Mutating a minibinder against a Haloferula DUF3293 protein

The target is a DUF3293 domain-containing protein from Haloferula, possibly just one domain of it.

Target sequence: MSAELPAAYLDTVFILQDPPDPLPLAFAIVTAFNPMDEAQSPDENWAADLRLQGRLAAVGWERFRATGCSPDQSHTEPGWAIVCPLDAAVDLARHFNQRAIWWIEHDQLHLIGCENPNPQPVARFSDRVLPS

Starting design, a 93-residue minibinder: QERKREERKEFFRLLEDLFEENFGSDPEMQEFFDNLKEVFYSAEGQYNSGISVEDFYEIFLDMASEDDPPEMVEALEKVYDEFLERRRRRRRQ

In silico complex, binder last:
Amino acid sequence: MSAELPAAYLDTVFILQDPPDPLPLAFAIVTAFNPMDEAQSPDENWAADLRLQGRLAAVGWERFRATGCSPDQSHTEPGWAIVCPLDAAVDLARHFNQRAIWWIEHDQLHLIGCENPNPQPVARFSDRVLPS
Amino acid sequence: QERKREERKEFFRLLEDLFEENFGSDPEMQEFFDNLKEVFYSAEGQYNSGISVEDFYEIFLDMASEDDPPEMVEALEKVYDEFLERRRRRRRQ
């Protein structure tokens, strides 16, 4: 009776802002927007994002802005690419009531549900990055 | 939004002054303050930010909660109380 992740998660594409070159070999993408896929006001979402940002600064993890989008970009959720252990990223996402994270390892994009974390291969990450 | 932006700047200026005067030679407190600066300026760069001083205070407290000396939390509380007092005086005029 685990919560099933929306199929739309498998189609997600990404916009990166000022990413390092080369990209880190392993990292997570986590958002604080719209916990449990419930729409929040812009002010609520940006406050949550700032809380996430503050936690990342406090622990000192390398990070850069990464926004997950539907393929037509009609739905976007700003988030962060974070260089940290996979289990730490899951714990962080659970704190922000997120259903899933993205995990990238050697350009392989995985979807990980936070309730029962089991990386699901999706695509090559580089194939899912939109031009900025 | 303009009033919130001006209040955020006032709050952060008070915090900056307190840290400079009381902790300017303390590397741990300076590192903490650098993290606060990163968060503050990130929010100031966001388009249409509606982030309140109250939001910043809660975020800054959360950033200080686990491994930090109690002086960090005490400093945040003192600055927030000073900000609230100044805002209260202005509203009474």

The site lies mostly along a target helix, where Trp46, Ala47, Leu50, Gly54, Ala57 and Ala58 offer a largely nonpolar surface. Around them are the target's Asp43, Arg51, Gln53 and Arg55, with Arg63 on a strand. The binder meets this site with helices 2 and 3 and the loop between them.

All structures and effects on binding here are a prediction model's presumably reasonable guesses, not measurements. Each mutant is compared with the reference, the best design so far, beginning with the starting design. Mutations are always in the binder.

Problem: What follows from Ile51→Glu + Phe56→Tyr + Met63→Tyr, in the loop and helix 3?

Solution: The mutant scores far below the reference and is discarded. Before the change, Ile51 rests against target Trp46, Ala47 and Leu50, Phe56 against target Leu50, and Met63 over target Gly54. Afterward the binder cannot be placed reliably. A charge on the nonpolar patch or a bulky ring over the glycine could be responsible, but the effects cannot be separated.

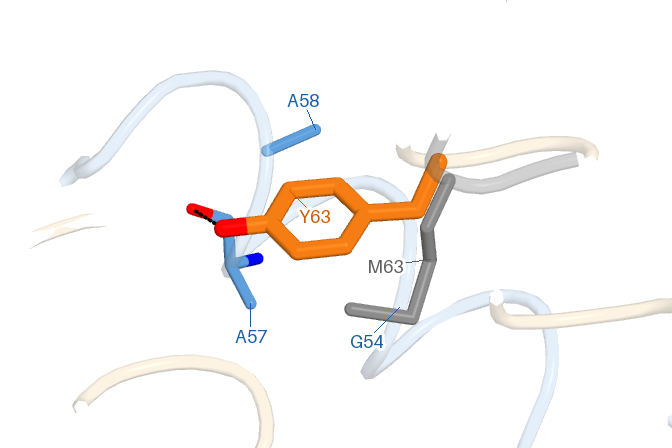
Met63→Tyr near target Gly54, Ala57 and Ala58, with the old side chain gray, the new one orange and target residues blue. Throughout, dashed lines are the polar contacts of just the one model drawn; the text goes by what most predictions agree on, which may be fewer bonds.

Problem: How does Glu71→Asp, in helix 4, fare?

Solution: It scores level with the reference and is not kept. Neither residue has a lasting contact with the target, so shortening the side chain while keeping its charge probably matters little.

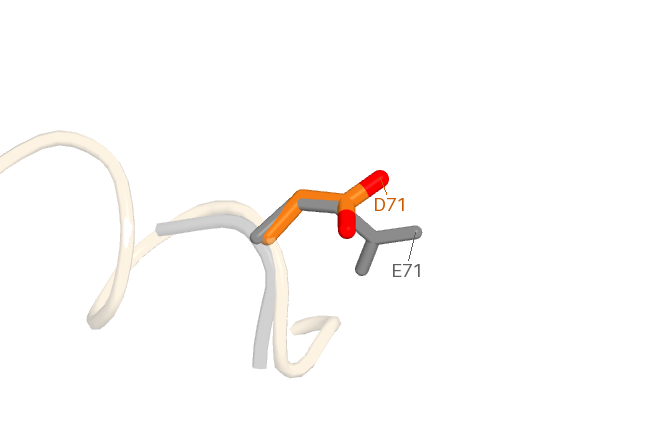
Glu71→Asp, with no target residue near enough to draw.

Problem: What does Asp62→Glu do in helix 3?

Solution: It is computed to be neutral, and Asp62 stays. Aspartate forms a salt bridge with target Arg55, whereas the longer glutamate only grazes target Arg51. That particular bridge seems dispensable, at least while an acid remains near these arginines.

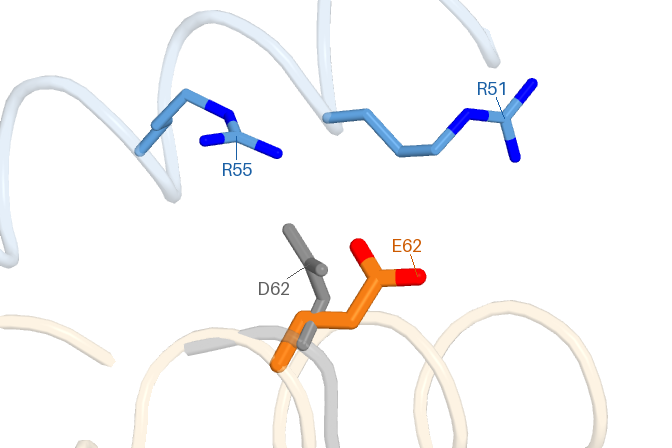
Asp62→Glu beside target Arg51 and Arg55.

Problem: What is the effect of Gly50→Asp in the loop?

Solution: It is predicted to destabilize the complex and is dropped. Glycine lightly touches target Asp43. The new aspartate puts a second negative charge close by, making repulsion a likely cause.

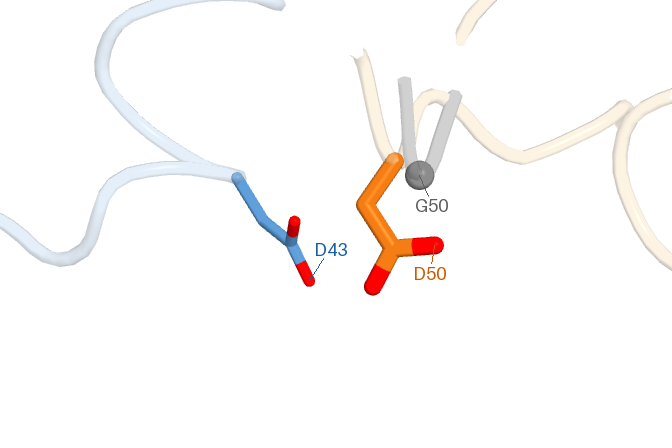
Gly50→Asp next to target Asp43.

Problem: How does Glu66→Leu, in helix 3, compare?

Solution: The modelled interface improves, and this mutant becomes the reference. Glutamate has no consistent partner, while leucine lies against target Arg55 and Ala58. Arginine has a hydrocarbon stem beneath its charged tip, and that stem and the alanine methyl plausibly make a good seat for leucine.

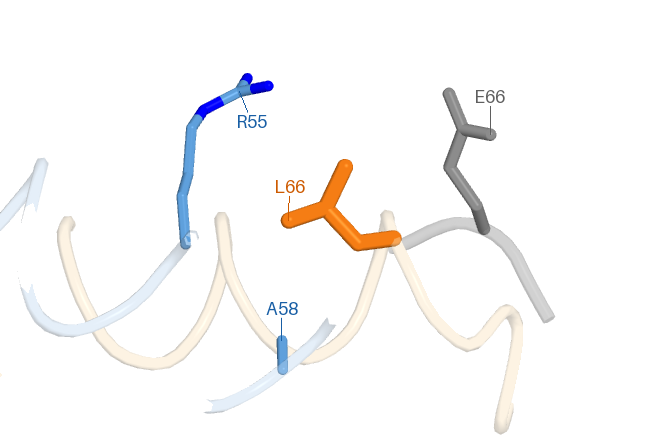
Glu66→Leu with target Arg55 and Ala58.

Problem: What happens with Gly50→Ala + Ile59→Asn + Met63→Arg, in the loop and helix 3?

Solution: This is expected to be a much weaker binder, so the reference stands. In the reference, the Gly50 backbone hydrogen-bonds to target Asp43, Ile59 leans on target Leu50 and Arg51, and Met63 covers target Gly54. The mutant has no dependable bound arrangement. Making two central nonpolar residues polar or charged may be the trouble, though no mutation is tested alone.

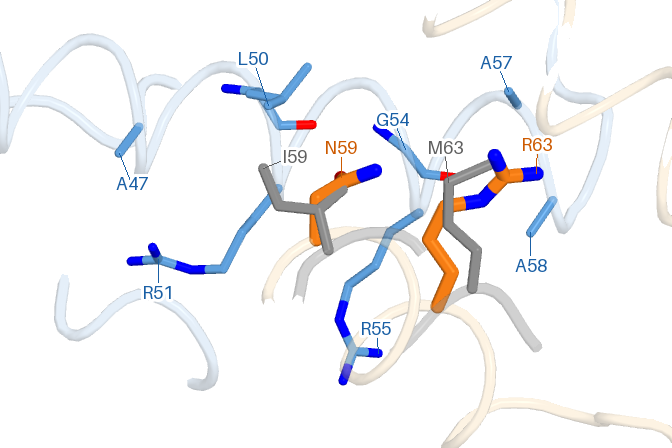
Met63→Arg and Ile59→Asn facing target residues including Leu50, Arg51, Gly54 and Arg55.

Problem: What comes of Phe56→Leu in helix 3?

Solution: It is computed to be favorable and is carried forward. Phenylalanine contacts target Leu50, but leucine makes no persistent contact, and binder Ala43 also loses touch with that target residue. The contacts do not explain the gain.

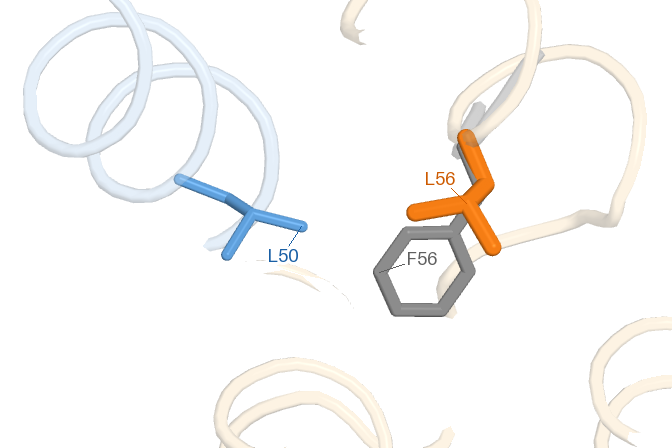
Phe56→Leu near target Leu50.

Problem: What does Leu66→Trp do in helix 3?

Solution: The mutant scores below the reference, and Leu66 stays. Tryptophan keeps leucine's contacts with target Arg55 and Ala58 and also reaches target Val59. The large, rigid ring perhaps fits less comfortably, despite touching more of the target.

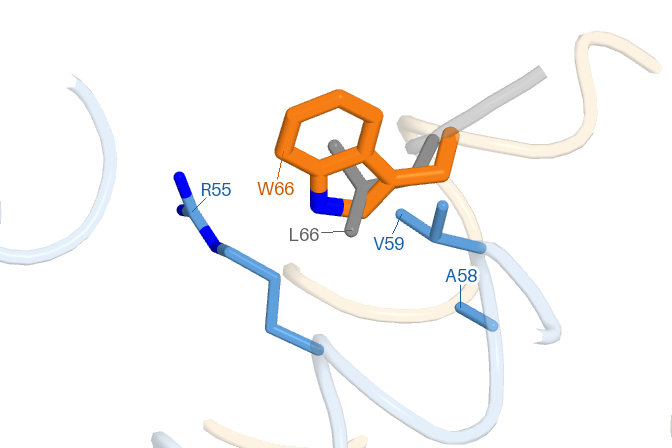
Leu66→Trp with target Arg55, Ala58 and Val59.

Problem: How does Val39→Thr + Glu58→Gln + Asp62→Ile, across helices 2 and 3, fare?

Solution: It is computed to be strongly unfavorable and is set aside. In the reference, Val39 sits against target Leu50, Glu58 brushes target Arg51, and Asp62 lies along target Arg55 and forms a salt bridge with it. How the mutant docks is uncertain. It adds a hydroxyl at a nonpolar contact and removes two acids near arginines, and either change could contribute.

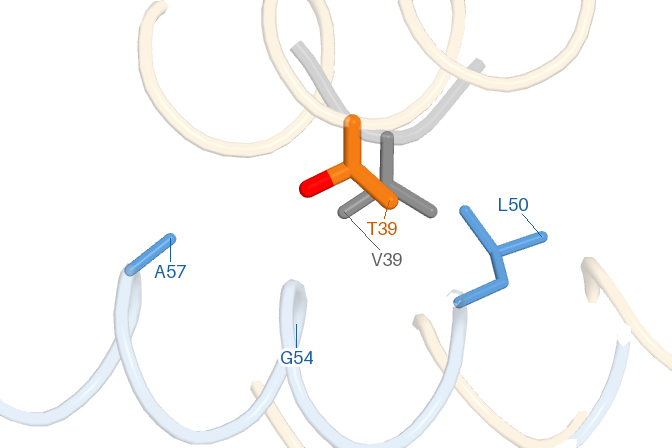
Val39→Thr near target Leu50, Gly54 and Ala57.

Problem: What follows from Glu31→Lys + Ser49→Val + Asp67→Val, in helix 2 and the loops on either side of helix 3?

Solution: The predicted stability of the complex is about unchanged, and the reference is retained. None of the old residues engages the target steadily. Of the new ones only Val67 does, against target Ala58, with no evident net benefit.

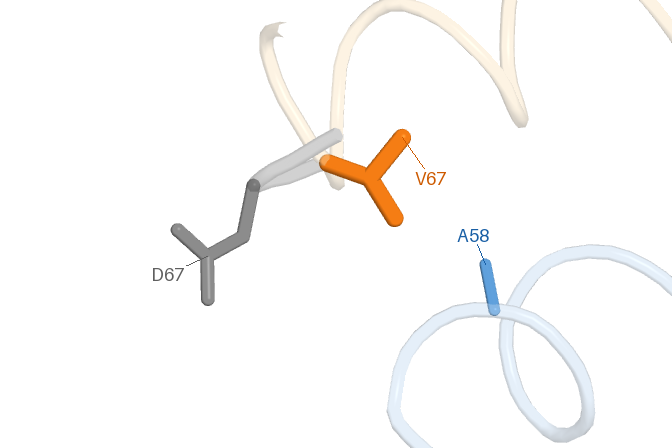
Asp67→Val beside target Ala58.

Problem: What is the effect of Asp34→Ala in helix 2?

Solution: It scores about the same as the reference and is not adopted. Neither side chain holds a contact with the target. A salt bridge appears elsewhere, between binder Glu58 and target Arg51, without shifting the outcome.

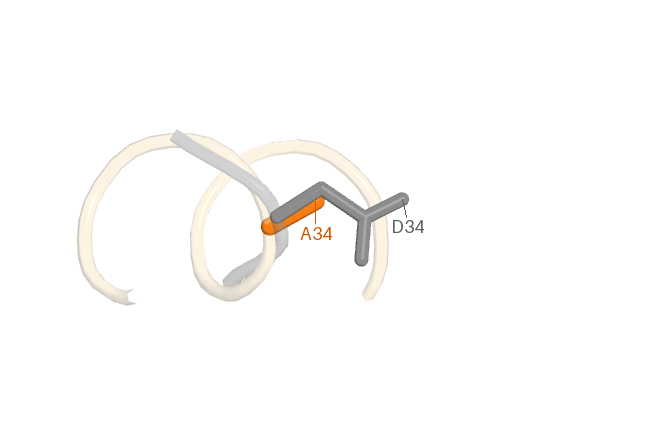
Asp34→Ala, with no target residue within drawing range.

Problem: What happens with Glu38→Asp + Tyr47→Lys + Asn48→Leu, in helix 2 and the following loop?

Solution: The modelled interface deteriorates, so the reference stands. Glu38 hydrogen-bonds to target Gln53 and forms a salt bridge with target Arg63, while the shorter aspartate hardly reaches that glutamine. Lys47 loses the tyrosine's contact with target Trp46, although Leu48 settles against the ring that asparagine only skims. The losses presumably outweigh this gain, in unknown shares.

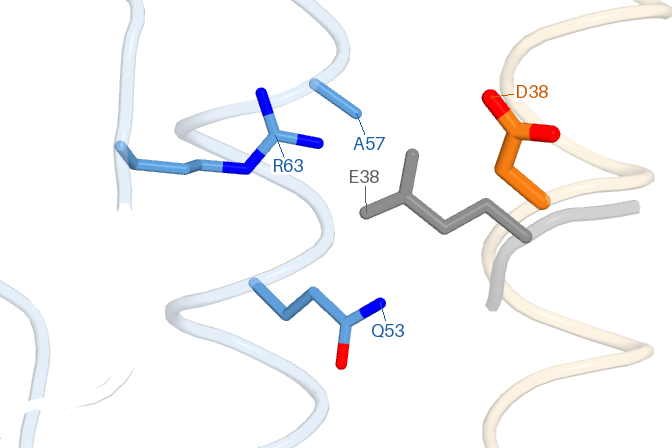
Glu38→Asp with target Gln53, Ala57 and Arg63.

Problem: How does Ser42→Gly + Asn48→Ile + Leu66→Tyr, in helix 2, the loop and helix 3, compare?

Solution: It is predicted to destabilize the complex greatly and is dropped. Gly42 lacks serine's hydrogen bond to target Gln53, and binder Glu38 loses its bond to the same residue. Ile48 gains firmer contact with target Trp46. Tyr66 keeps leucine's partners, adding a hydrogen bond to target Arg55 and contact with target Val59. The lost bonds, glycine's tendency to loosen helices and another large ring at binder position 66 are all possible causes.

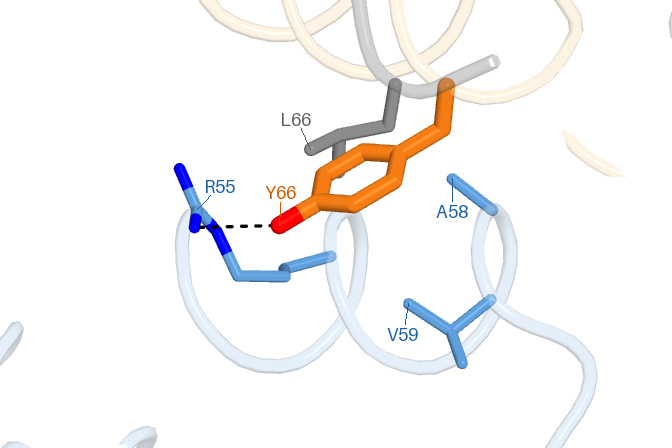
Leu66→Tyr beside target Arg55, Ala58 and Val59.

Problem: What comes of Asn35→Trp + Ser42→Asn + Gly50→Asn, in helix 2 and the loop?

Solution: The mutant scores far below the reference and is not kept. Trp35 still touches target Ala57 but lacks asparagine's hydrogen bond to its backbone. Asn42 preserves the bond to target Gln53, which gains binder Tyr47 as a hydrogen-bond partner and loses binder Glu38. Asn50 bonds to target Asp43, and binder Glu58 pairs with target Arg51. The new contacts may not repay the lost ones or the loop glycine's flexibility, but no single cause is clear.

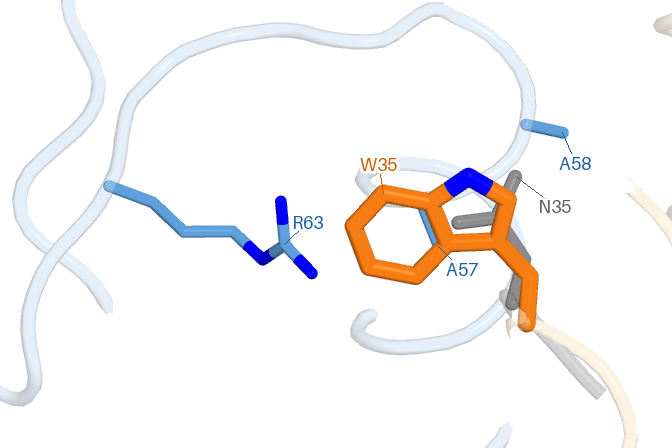
Asn35→Trp near target Ala57, Ala58 and Arg63.

Problem: What does Gln46→Leu + Ser49→Val + Asp67→Val do in the loops?

Solution: This mutant is expected to be a stronger binder and becomes the reference. The old residues have no stable target contacts. Now Leu46 lies against target Trp46 and Leu50, Val49 meets target Asp43 and Trp46, and Val67 grazes target Ala58. Binder Ala43 regains target Leu50, the binder's Gly50 backbone bonds to target Asp43, and target Trp46 exchanges binder Tyr47 for binder Ile51. Both valines appeared earlier alongside Glu31→Lys without benefit, which suggests that Leu46 makes the difference by covering nonpolar surface, possibly with help from Val49.

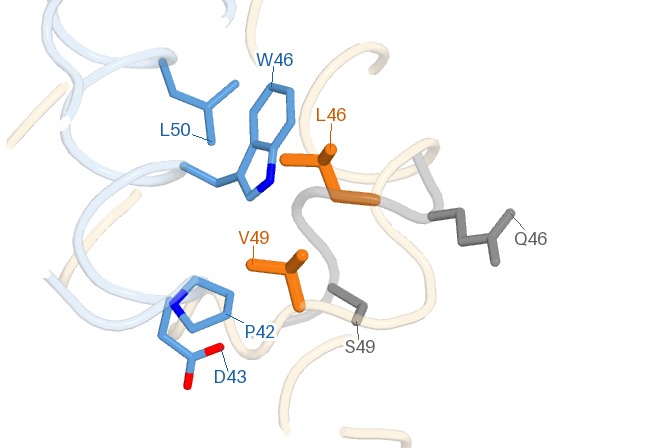
Ser49→Val and Gln46→Leu with target Pro42, Asp43, Trp46 and Leu50.

Problem: What is the effect of Met63→Leu in helix 3?

Solution: It is computed to be unfavorable, and Met63 stays. Leucine still covers target Gly54 and adds target Arg55, but binder Leu66 loses contact with target Ala58. Unbranched, flexible methionine may lie over the glycine more easily without disturbing its neighbor.

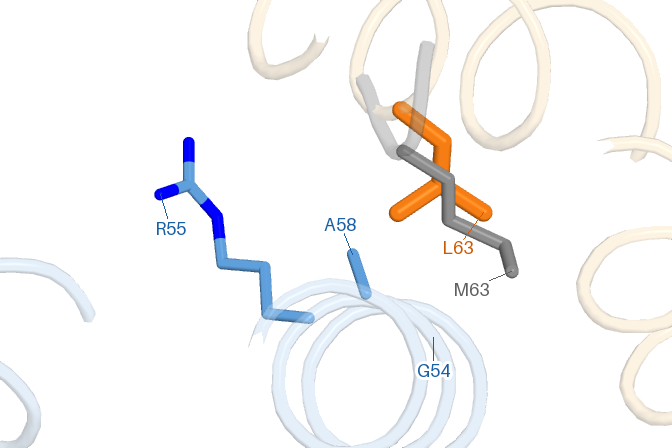
Met63→Leu beside target Gly54, Arg55 and Ala58.

The best design overall carries Gln46→Leu + Ser49→Val + Phe56→Leu + Glu66→Leu + Asp67→Val. It scores far above the start, and its interface is predicted with confidence.

Final sequence: QERKREERKEFFRLLEDLFEENFGSDPEMQEFFDNLKEVFYSAEGLYNVGISVEDLYEIFLDMASLVDPPEMVEALEKVYDEFLERRRRRRRQ

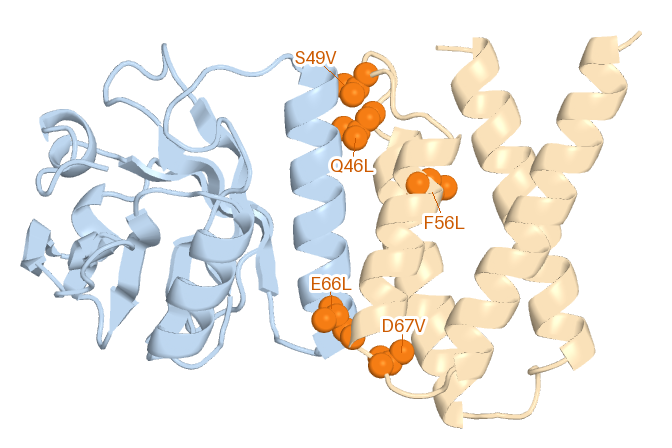
The whole final complex, with the target pale blue, the binder pale orange and side chains that differ from the start as orange spheres.

The predictions favor a binder that covers the target helix with nonpolar side chains of modest size. Binder Ala43, Leu46, Val49, Ile51 and Ile59 surround target Trp46 and Leu50. Binder Met63 lies over target Gly54, and binder Leu66 against target Arg55 and Ala58. Leucine is also preferred to phenylalanine at binder position 56, for reasons that remain unclear.

Around this core, the favored design keeps polar partners: binder Asn35 for the target Ala57 backbone, binder Glu38 and Ser42 for target Gln53, the same glutamate for target Arg63, and the binder's Gly50 backbone for target Asp43. Acids at binder positions 58 and 62 face target Arg51 and Arg55, with either aspartate or glutamate tolerated at 62.

Single mutations argue against aspartate at binder position 50, leucine at 63 and tryptophan at 66. With less certainty, since the mutations come in groups, the predictions also disfavor polar or charged replacements in the nonpolar core and changes that break the hydrogen bonds made by helix 2.